Researcher: The target is a leucine-rich repeat domain-containing protein from Prolixibacter, possibly just one domain of it, and the binder is an 83-residue minibinder.

Target sequence: MKLIFTLIFSLATLIAYGQEKRPGIFYGDAQYGTDHYILDLSWEGLRNFPVQALSPTIRVLILDHNNLTEIPNNITAMKNLRTLSLRDNDLQSVNKVLDLCDNLEELYLSDNPNLTELPYTLSNCKKLKLIDVSNTGIHQPPAWLRGMKQLYYFKYTKIVSGDKKK

Starting binder sequence: MLSEESKKALERALIRLIEKFPDEDIVVPIDLGDSIVLFSIPKEKAEEAKNPKFLREFLKFVYEQITEEQLKKTIEKIEKAIE

A model of the two together, with the target as the first chain:
Amino acid sequence: MKLIFTLIFSLATLIAYGQEKRPGIFYGDAQYGTDHYILDLSWEGLRNFPVQALSPTIRVLILDHNNLTEIPNNITAMKNLRTLSLRDNDLQSVNKVLDLCDNLEELYLSDNPNLTELPYTLSNCKKLKLIDVSNTGIHQPPAWLRGMKQLYYFKYTKIVSGDKKK
Amino acid sequence: MLSEESKKALERALIRLIEKFPDEDIVVPIDLGDSIVLFSIPKEKAEEAKNPKFLREFLKFVYEQITEEQLKKTIEKIEKAIE
């Protein structure tokens, strides 16, 4: 059952990716003239990272609106990754090895209600300039965030107003 | 939809804040109601951030989410900090 689902999703992903059907999300390098830098797998019902579809040339990986629970160690193979979007998933943690994606600039983690903390190793991401953890269990910036001189945007959700029961 | 005048007003206020505190890292909490955006300008980026086109690009995600009233309140907080 699981293998069959994985195979079906992989084929659908390859068809969509191979057709370059996302010109509206194209952030291509004009020198190389391609939108193969962007892989959008949103709304694919994924429960596992699609490691077979990942390529080291991808700069933007969109996995929004899936059922992913974790980021696997294999993410470190994506050496050119600049944007990782995991909005509206079931993440319980962010893998501490994500700092080995040396080019990571933007991290979208909103709408992961079971995500309660970020690994301090994100402070090693020298290019990380945007983090969004709104609608998660993270209700304040972590203390190590102030050491990230390149970070200009950090979004989080306040504790609900009924929380005035201090 | 935010007016161009309102966007420019926030950008000018941020530039004035940077100019007032040129040797400090600046963090501006922007209250969006249910959420807060911490908008940060480290002192090493102060010259770059005085360019309004640069600020406009960095604030695009804020402008997509903020109301005119929330933007006005943010400007008031910046102006009070400059006083």

Where do they meet?

Modeller: Mainly along the target's strand from Tyr153 to Thr157 and its flanking loops. The binder's second strand pairs with this stretch through backbone hydrogen bonds, while its third helix lies against target Tyr152 and Tyr153. All structures and outcomes here are computed predictions, not assay measurements.

Researcher: What does F61M, in the binder's third helix, do?

Modeller: It is predicted to boost binding, and this becomes the working design. Phenylalanine touches target Leu130 and Tyr153, while methionine here touches only Tyr153. With no contact gained, one inference is that a flexible chain fits beside that tyrosine more easily than a rigid ring.

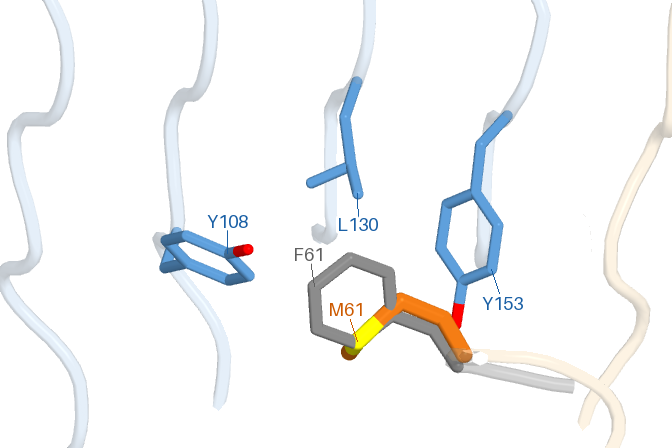
F61M beside target Tyr108, Leu130 and Tyr153, with the old side chain gray, the new one orange and target residues blue. Here and below, any dashes link polar atoms that lie close in one sampled model; the description keeps to bonds found in a majority of the models.

Researcher: And P42A, in the loop after the second strand?

Modeller: This change is also predicted to boost binding, so it joins F61M in the working design. Alanine rests against target Lys149 as proline does, and binder Ser40 stops leaning on target Tyr152. Removing proline's backbone constraint may help the loop settle, though the contacts show no clear cause.

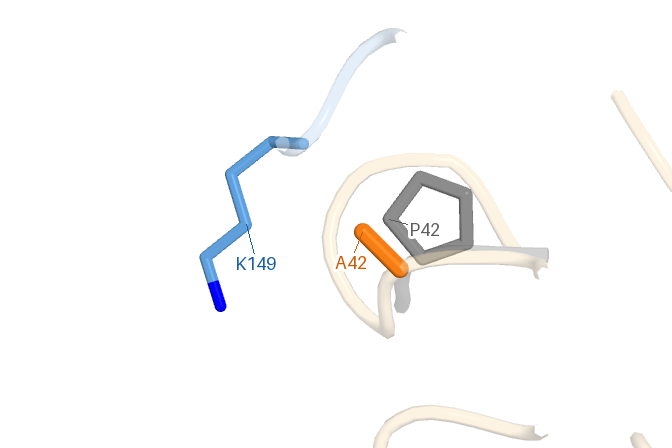
P42A near target Lys149.

Researcher: What about a charge in the third helix, with M61K?

Modeller: Predicted binding is about level, so methionine stays. Lysine keeps the contact with target Tyr153 and reaches Tyr108, but brings its positive charge near target Arg87. The added packing and the repulsion may cancel.

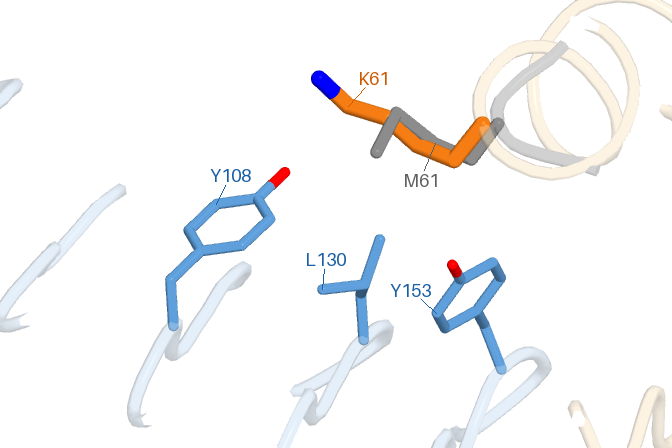
M61K with target Tyr108, Leu130 and Tyr153.

Researcher: How does V37Y, in the second strand, fare?

Modeller: It is predicted to diminish binding sharply. Tyrosine touches target Tyr153 and Lys155 just as valine does, but its surroundings shift. Target Tyr153 gains contact with binder Phe39 and hydrogen bonds to the backbone of binder Phe58 and Leu59, while losing its bond to binder Gln65. Binder Ser35 and Phe39 also part from target Lys155 and Tyr152, respectively. The large ring probably crowds this area.

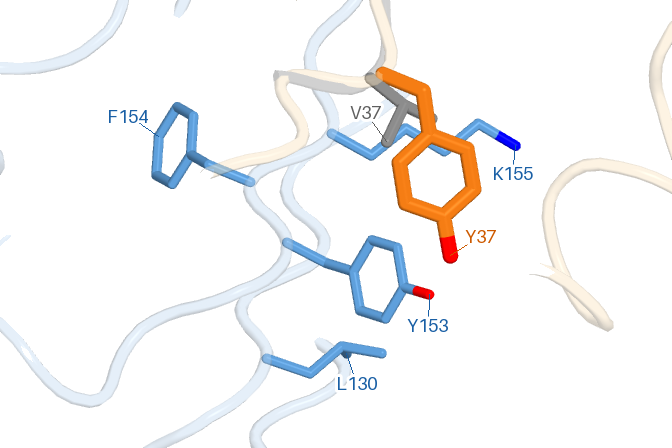
V37Y among target Leu130, Tyr153, Phe154 and Lys155.

Researcher: And next door, I36M?

Modeller: Methionine is predicted to diminish binding. Like isoleucine, it makes a backbone hydrogen bond with target Tyr156 and lies against Tyr156 and Lys158, so the contacts don't explain the drop. Isoleucine branches at its beta carbon, next to the backbone, which may help hold the strand extended.

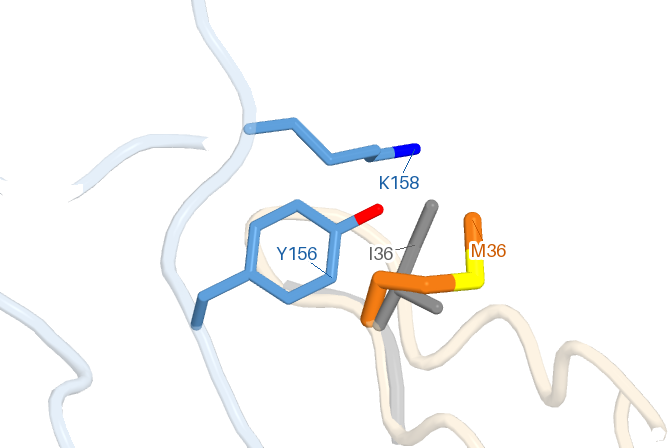
I36M beside target Tyr156 and Lys158.

Researcher: What happens with I36L?

Modeller: That too is predicted to diminish binding, and isoleucine stays. The contacts with target Tyr156 and Lys158 again persist. Leucine matches isoleucine in size but branches farther out, suggesting that shape matters here beyond hydrophobic bulk.

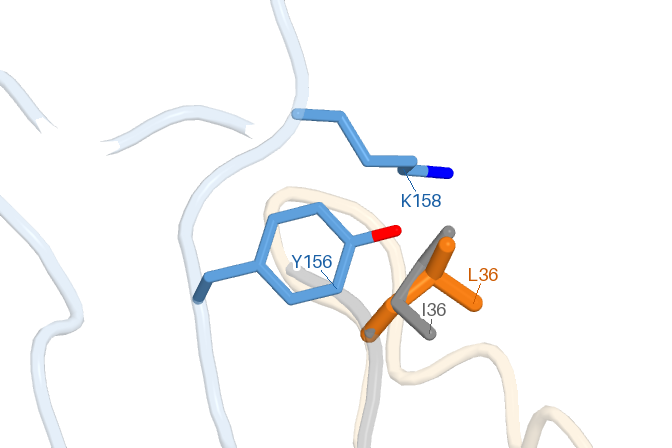
I36L beside target Tyr156 and Lys158.

Researcher: What comes of E44F, in the loop beyond that strand?

Modeller: The change is predicted to diminish binding greatly. Glutamate only grazes target Lys149, and with phenylalanine the binder cannot be placed reliably, so there are no new contacts to interpret. An acid may suit the neighbourhood of that lysine better than an oily ring.

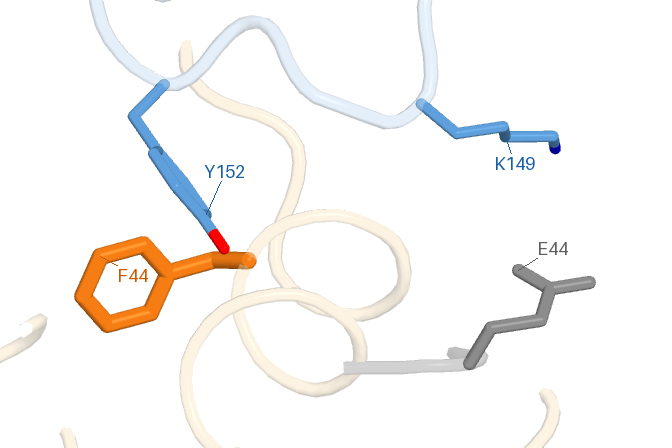
E44F laid onto the earlier design's pose, with target Lys149 and Tyr152.

Researcher: How about I41V, in the second strand?

Modeller: Trimming this side chain is predicted to diminish binding. Valine still meets target Tyr152, but binder Phe39 loses its contact with that ring, and binder Ser35 its contact with target Lys155. Isoleucine's extra carbon may help seat the whole strand.

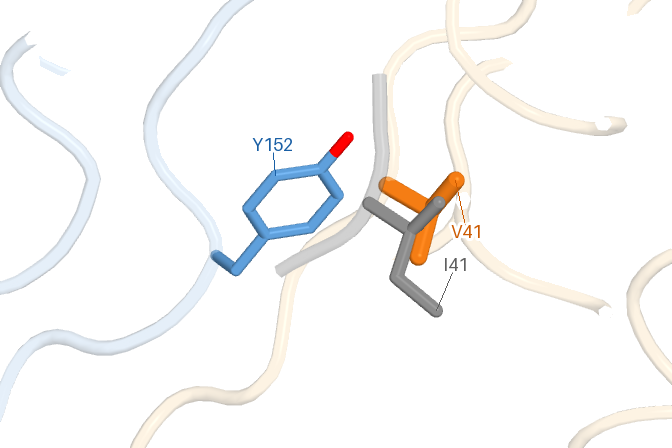
I41V near target Tyr152, with the old binder laid onto the new pose.

Researcher: What does F58R do in the third helix?

Modeller: It is predicted to boost binding, making the working design F61M+P42A+F58R. Phenylalanine touches target Lys129 and Tyr152, whereas arginine keeps only Tyr152. Arginine can lie against an aromatic ring while its charged tip stays hydrated, which might suit this spot, but no new contact accounts for the gain.

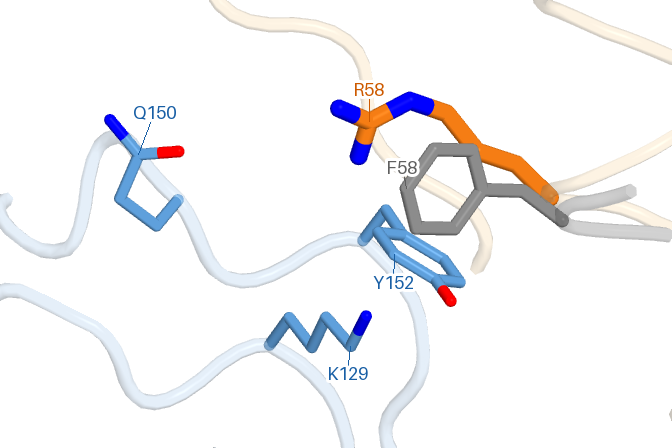
F58R with target Lys129, Gln150 and Tyr152.

Researcher: And F39W, back in the second strand?

Modeller: Binding is predicted to stay much the same, so phenylalanine remains. Both rings rest on target Tyr152, and the larger one finds no additional partner.

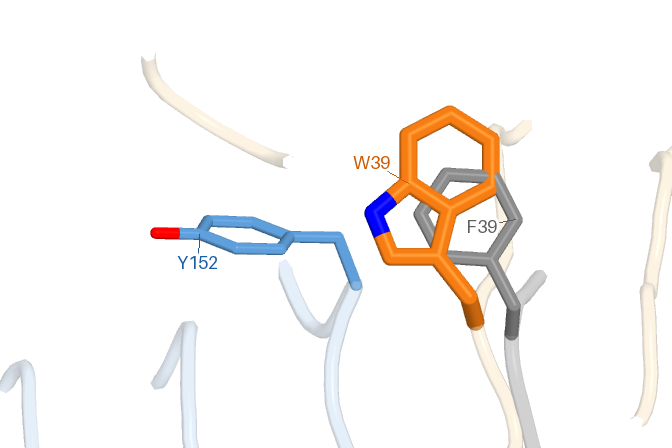
F39W next to target Tyr152.

Researcher: What about F39H?

Modeller: Again predicted binding hardly moves, and the change is not kept. Histidine preserves the contact with target Tyr152 and adds a hydrogen bond to its backbone. That bond may only repay the cost of taking a polar group out of water.

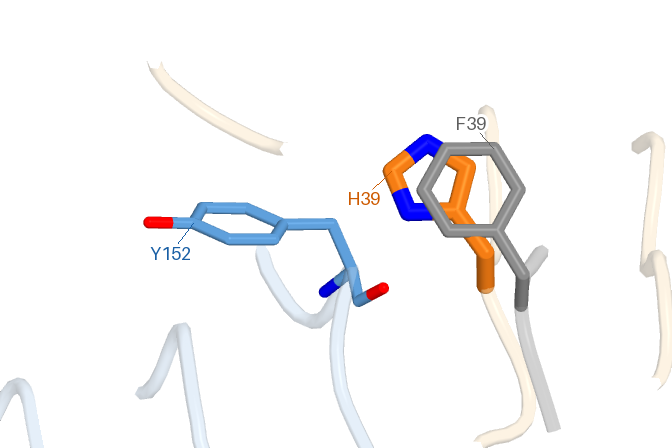
F39H next to target Tyr152.

Researcher: How does the design with D34L, in the loop before the second strand, fare?

Modeller: Leucine is predicted to diminish binding severely. Aspartate pairs its backbone with that of target Lys158, while the leucine design has no dependable placement on the target. Leucine could in principle make the same bond, so aspartate may matter for shaping the turn or for its negative charge near the lysine.

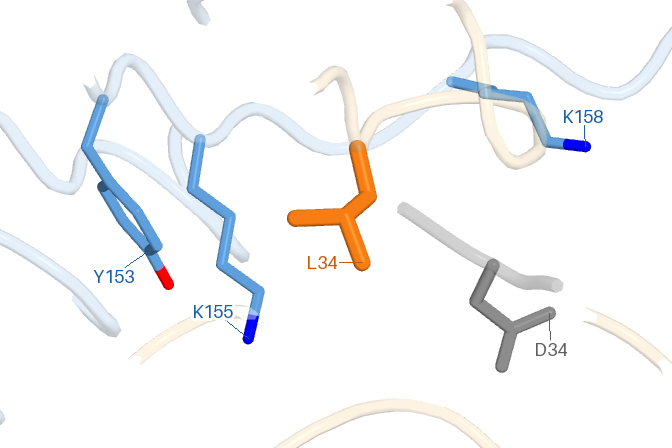
D34L laid onto the earlier design's pose, with target Tyr153, Lys155 and Lys158.

Researcher: Returning to the strand, what does I36V do?

Modeller: It leaves predicted binding about where it is, and isoleucine stays. Valine keeps the backbone bond to target Tyr156 and the packing against Tyr156 and Lys158. Since valine is beta-branched, unlike methionine and leucine, this supports the inference that the position favors branching close to the backbone.

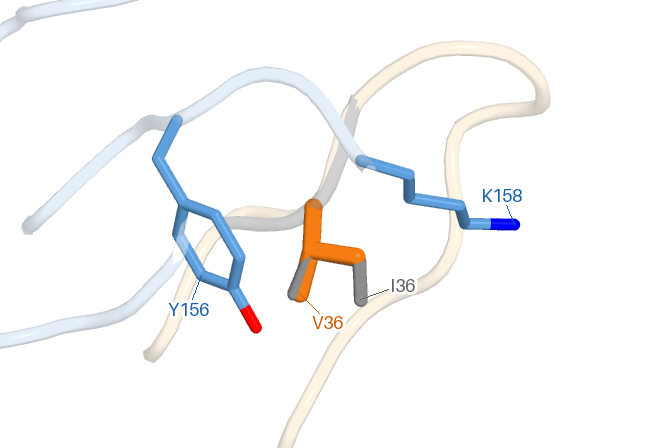
I36V beside target Tyr156 and Lys158.

Researcher: And M61L, in the third helix?

Modeller: No real difference in binding is predicted, so methionine is retained. In the current working design it reaches target Tyr108, Leu130 and Tyr153, while leucine meets only Tyr153. Methionine, lysine and leucine all serve, which suggests that a non-aromatic chain against Tyr153 matters more than wider reach.

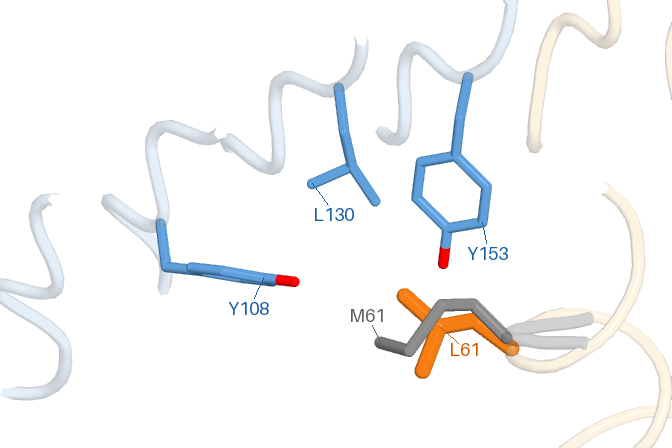
M61L with target Tyr108, Leu130 and Tyr153.

Researcher: What about V37I, in the second strand?

Modeller: Predicted binding is essentially unchanged, and valine stays. Isoleucine touches the same target residues, Tyr153 and Lys155, though binder Ser35 slips away from Lys155. There seems to be room for an extra carbon, but not for a tyrosine ring.

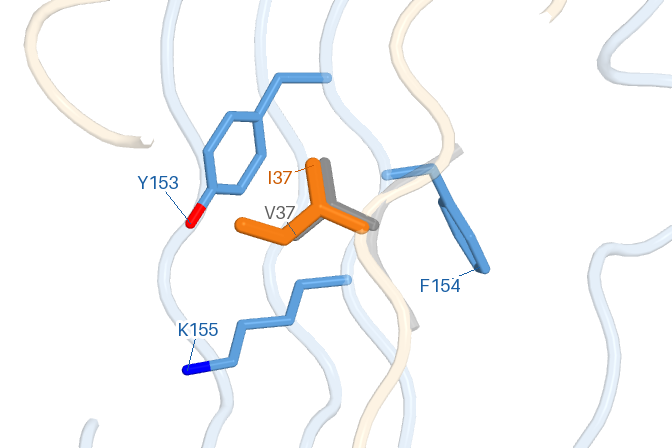
V37I among target Tyr153, Phe154 and Lys155.

Researcher: And S40D, farther along that strand?

Modeller: Aspartate is predicted to diminish binding, so serine remains. Backbone pairing with target Tyr152 survives, and aspartate also presses against that residue, but serine's hydrogen bond to the backbone of target Leu151 disappears. A likely reason is that a hydroxyl can donate a hydrogen bond and a carboxylate cannot.

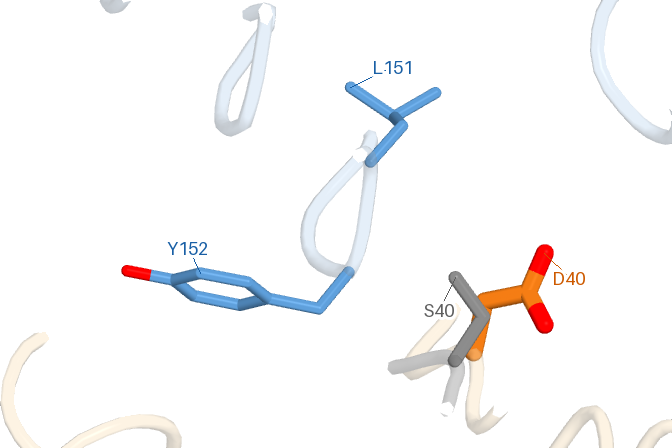
S40D near target Leu151 and Tyr152.

Researcher: Which design comes out best overall?

Modeller: F61M+P42A+F58R, a combination predicted to boost binding greatly over the start, with a confidently modelled interface.

Final binder sequence: MLSEESKKALERALIRLIEKFPDEDIVVPIDLGDSIVLFSIAKEKAEEAKNPKFLRERLKMVYEQITEEQLKKTIEKIEKAIE

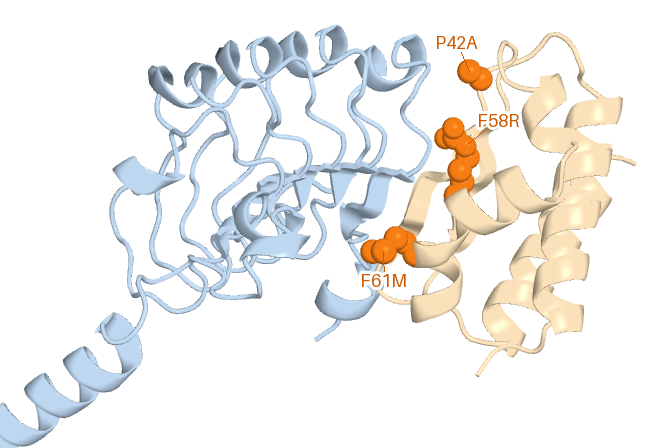
The whole final complex, with the target pale blue, the binder pale orange and the side chains changed by F61M+P42A+F58R as orange spheres.

Researcher: So what does this target want from a binder?

Modeller: The predictions favor a strand that pairs with the target's backbone, joining binder Ile36, Leu38 and Ser40 to target Tyr156, Phe154 and Tyr152, respectively. On the binder, they favor isoleucine or valine at 36 and 37, serine's hydroxyl at 40, and isoleucine over valine at 41. Position 39 accepts phenylalanine, tryptophan or histidine.

In the flanking loops, the favored design sets acids near lysines. Binder Asp25 and Glu44 form salt bridges with target Lys149, and binder Asp31 forms one with target Lys158, whose backbone pairs with binder Asp34. Alanine is preferred to proline at binder position 42.

From the binder's helix, the predictions favor Arg58 against target Tyr152, and methionine, leucine or lysine at 61 against target Tyr153, which binder Val62 and Gln65 also contact.

They argue most strongly against tyrosine at binder position 37 and against replacing the loop acids at 34 and 44 with hydrophobic residues. Also disfavored are methionine or leucine at 36, aspartate at 40, and phenylalanine at 58 or 61.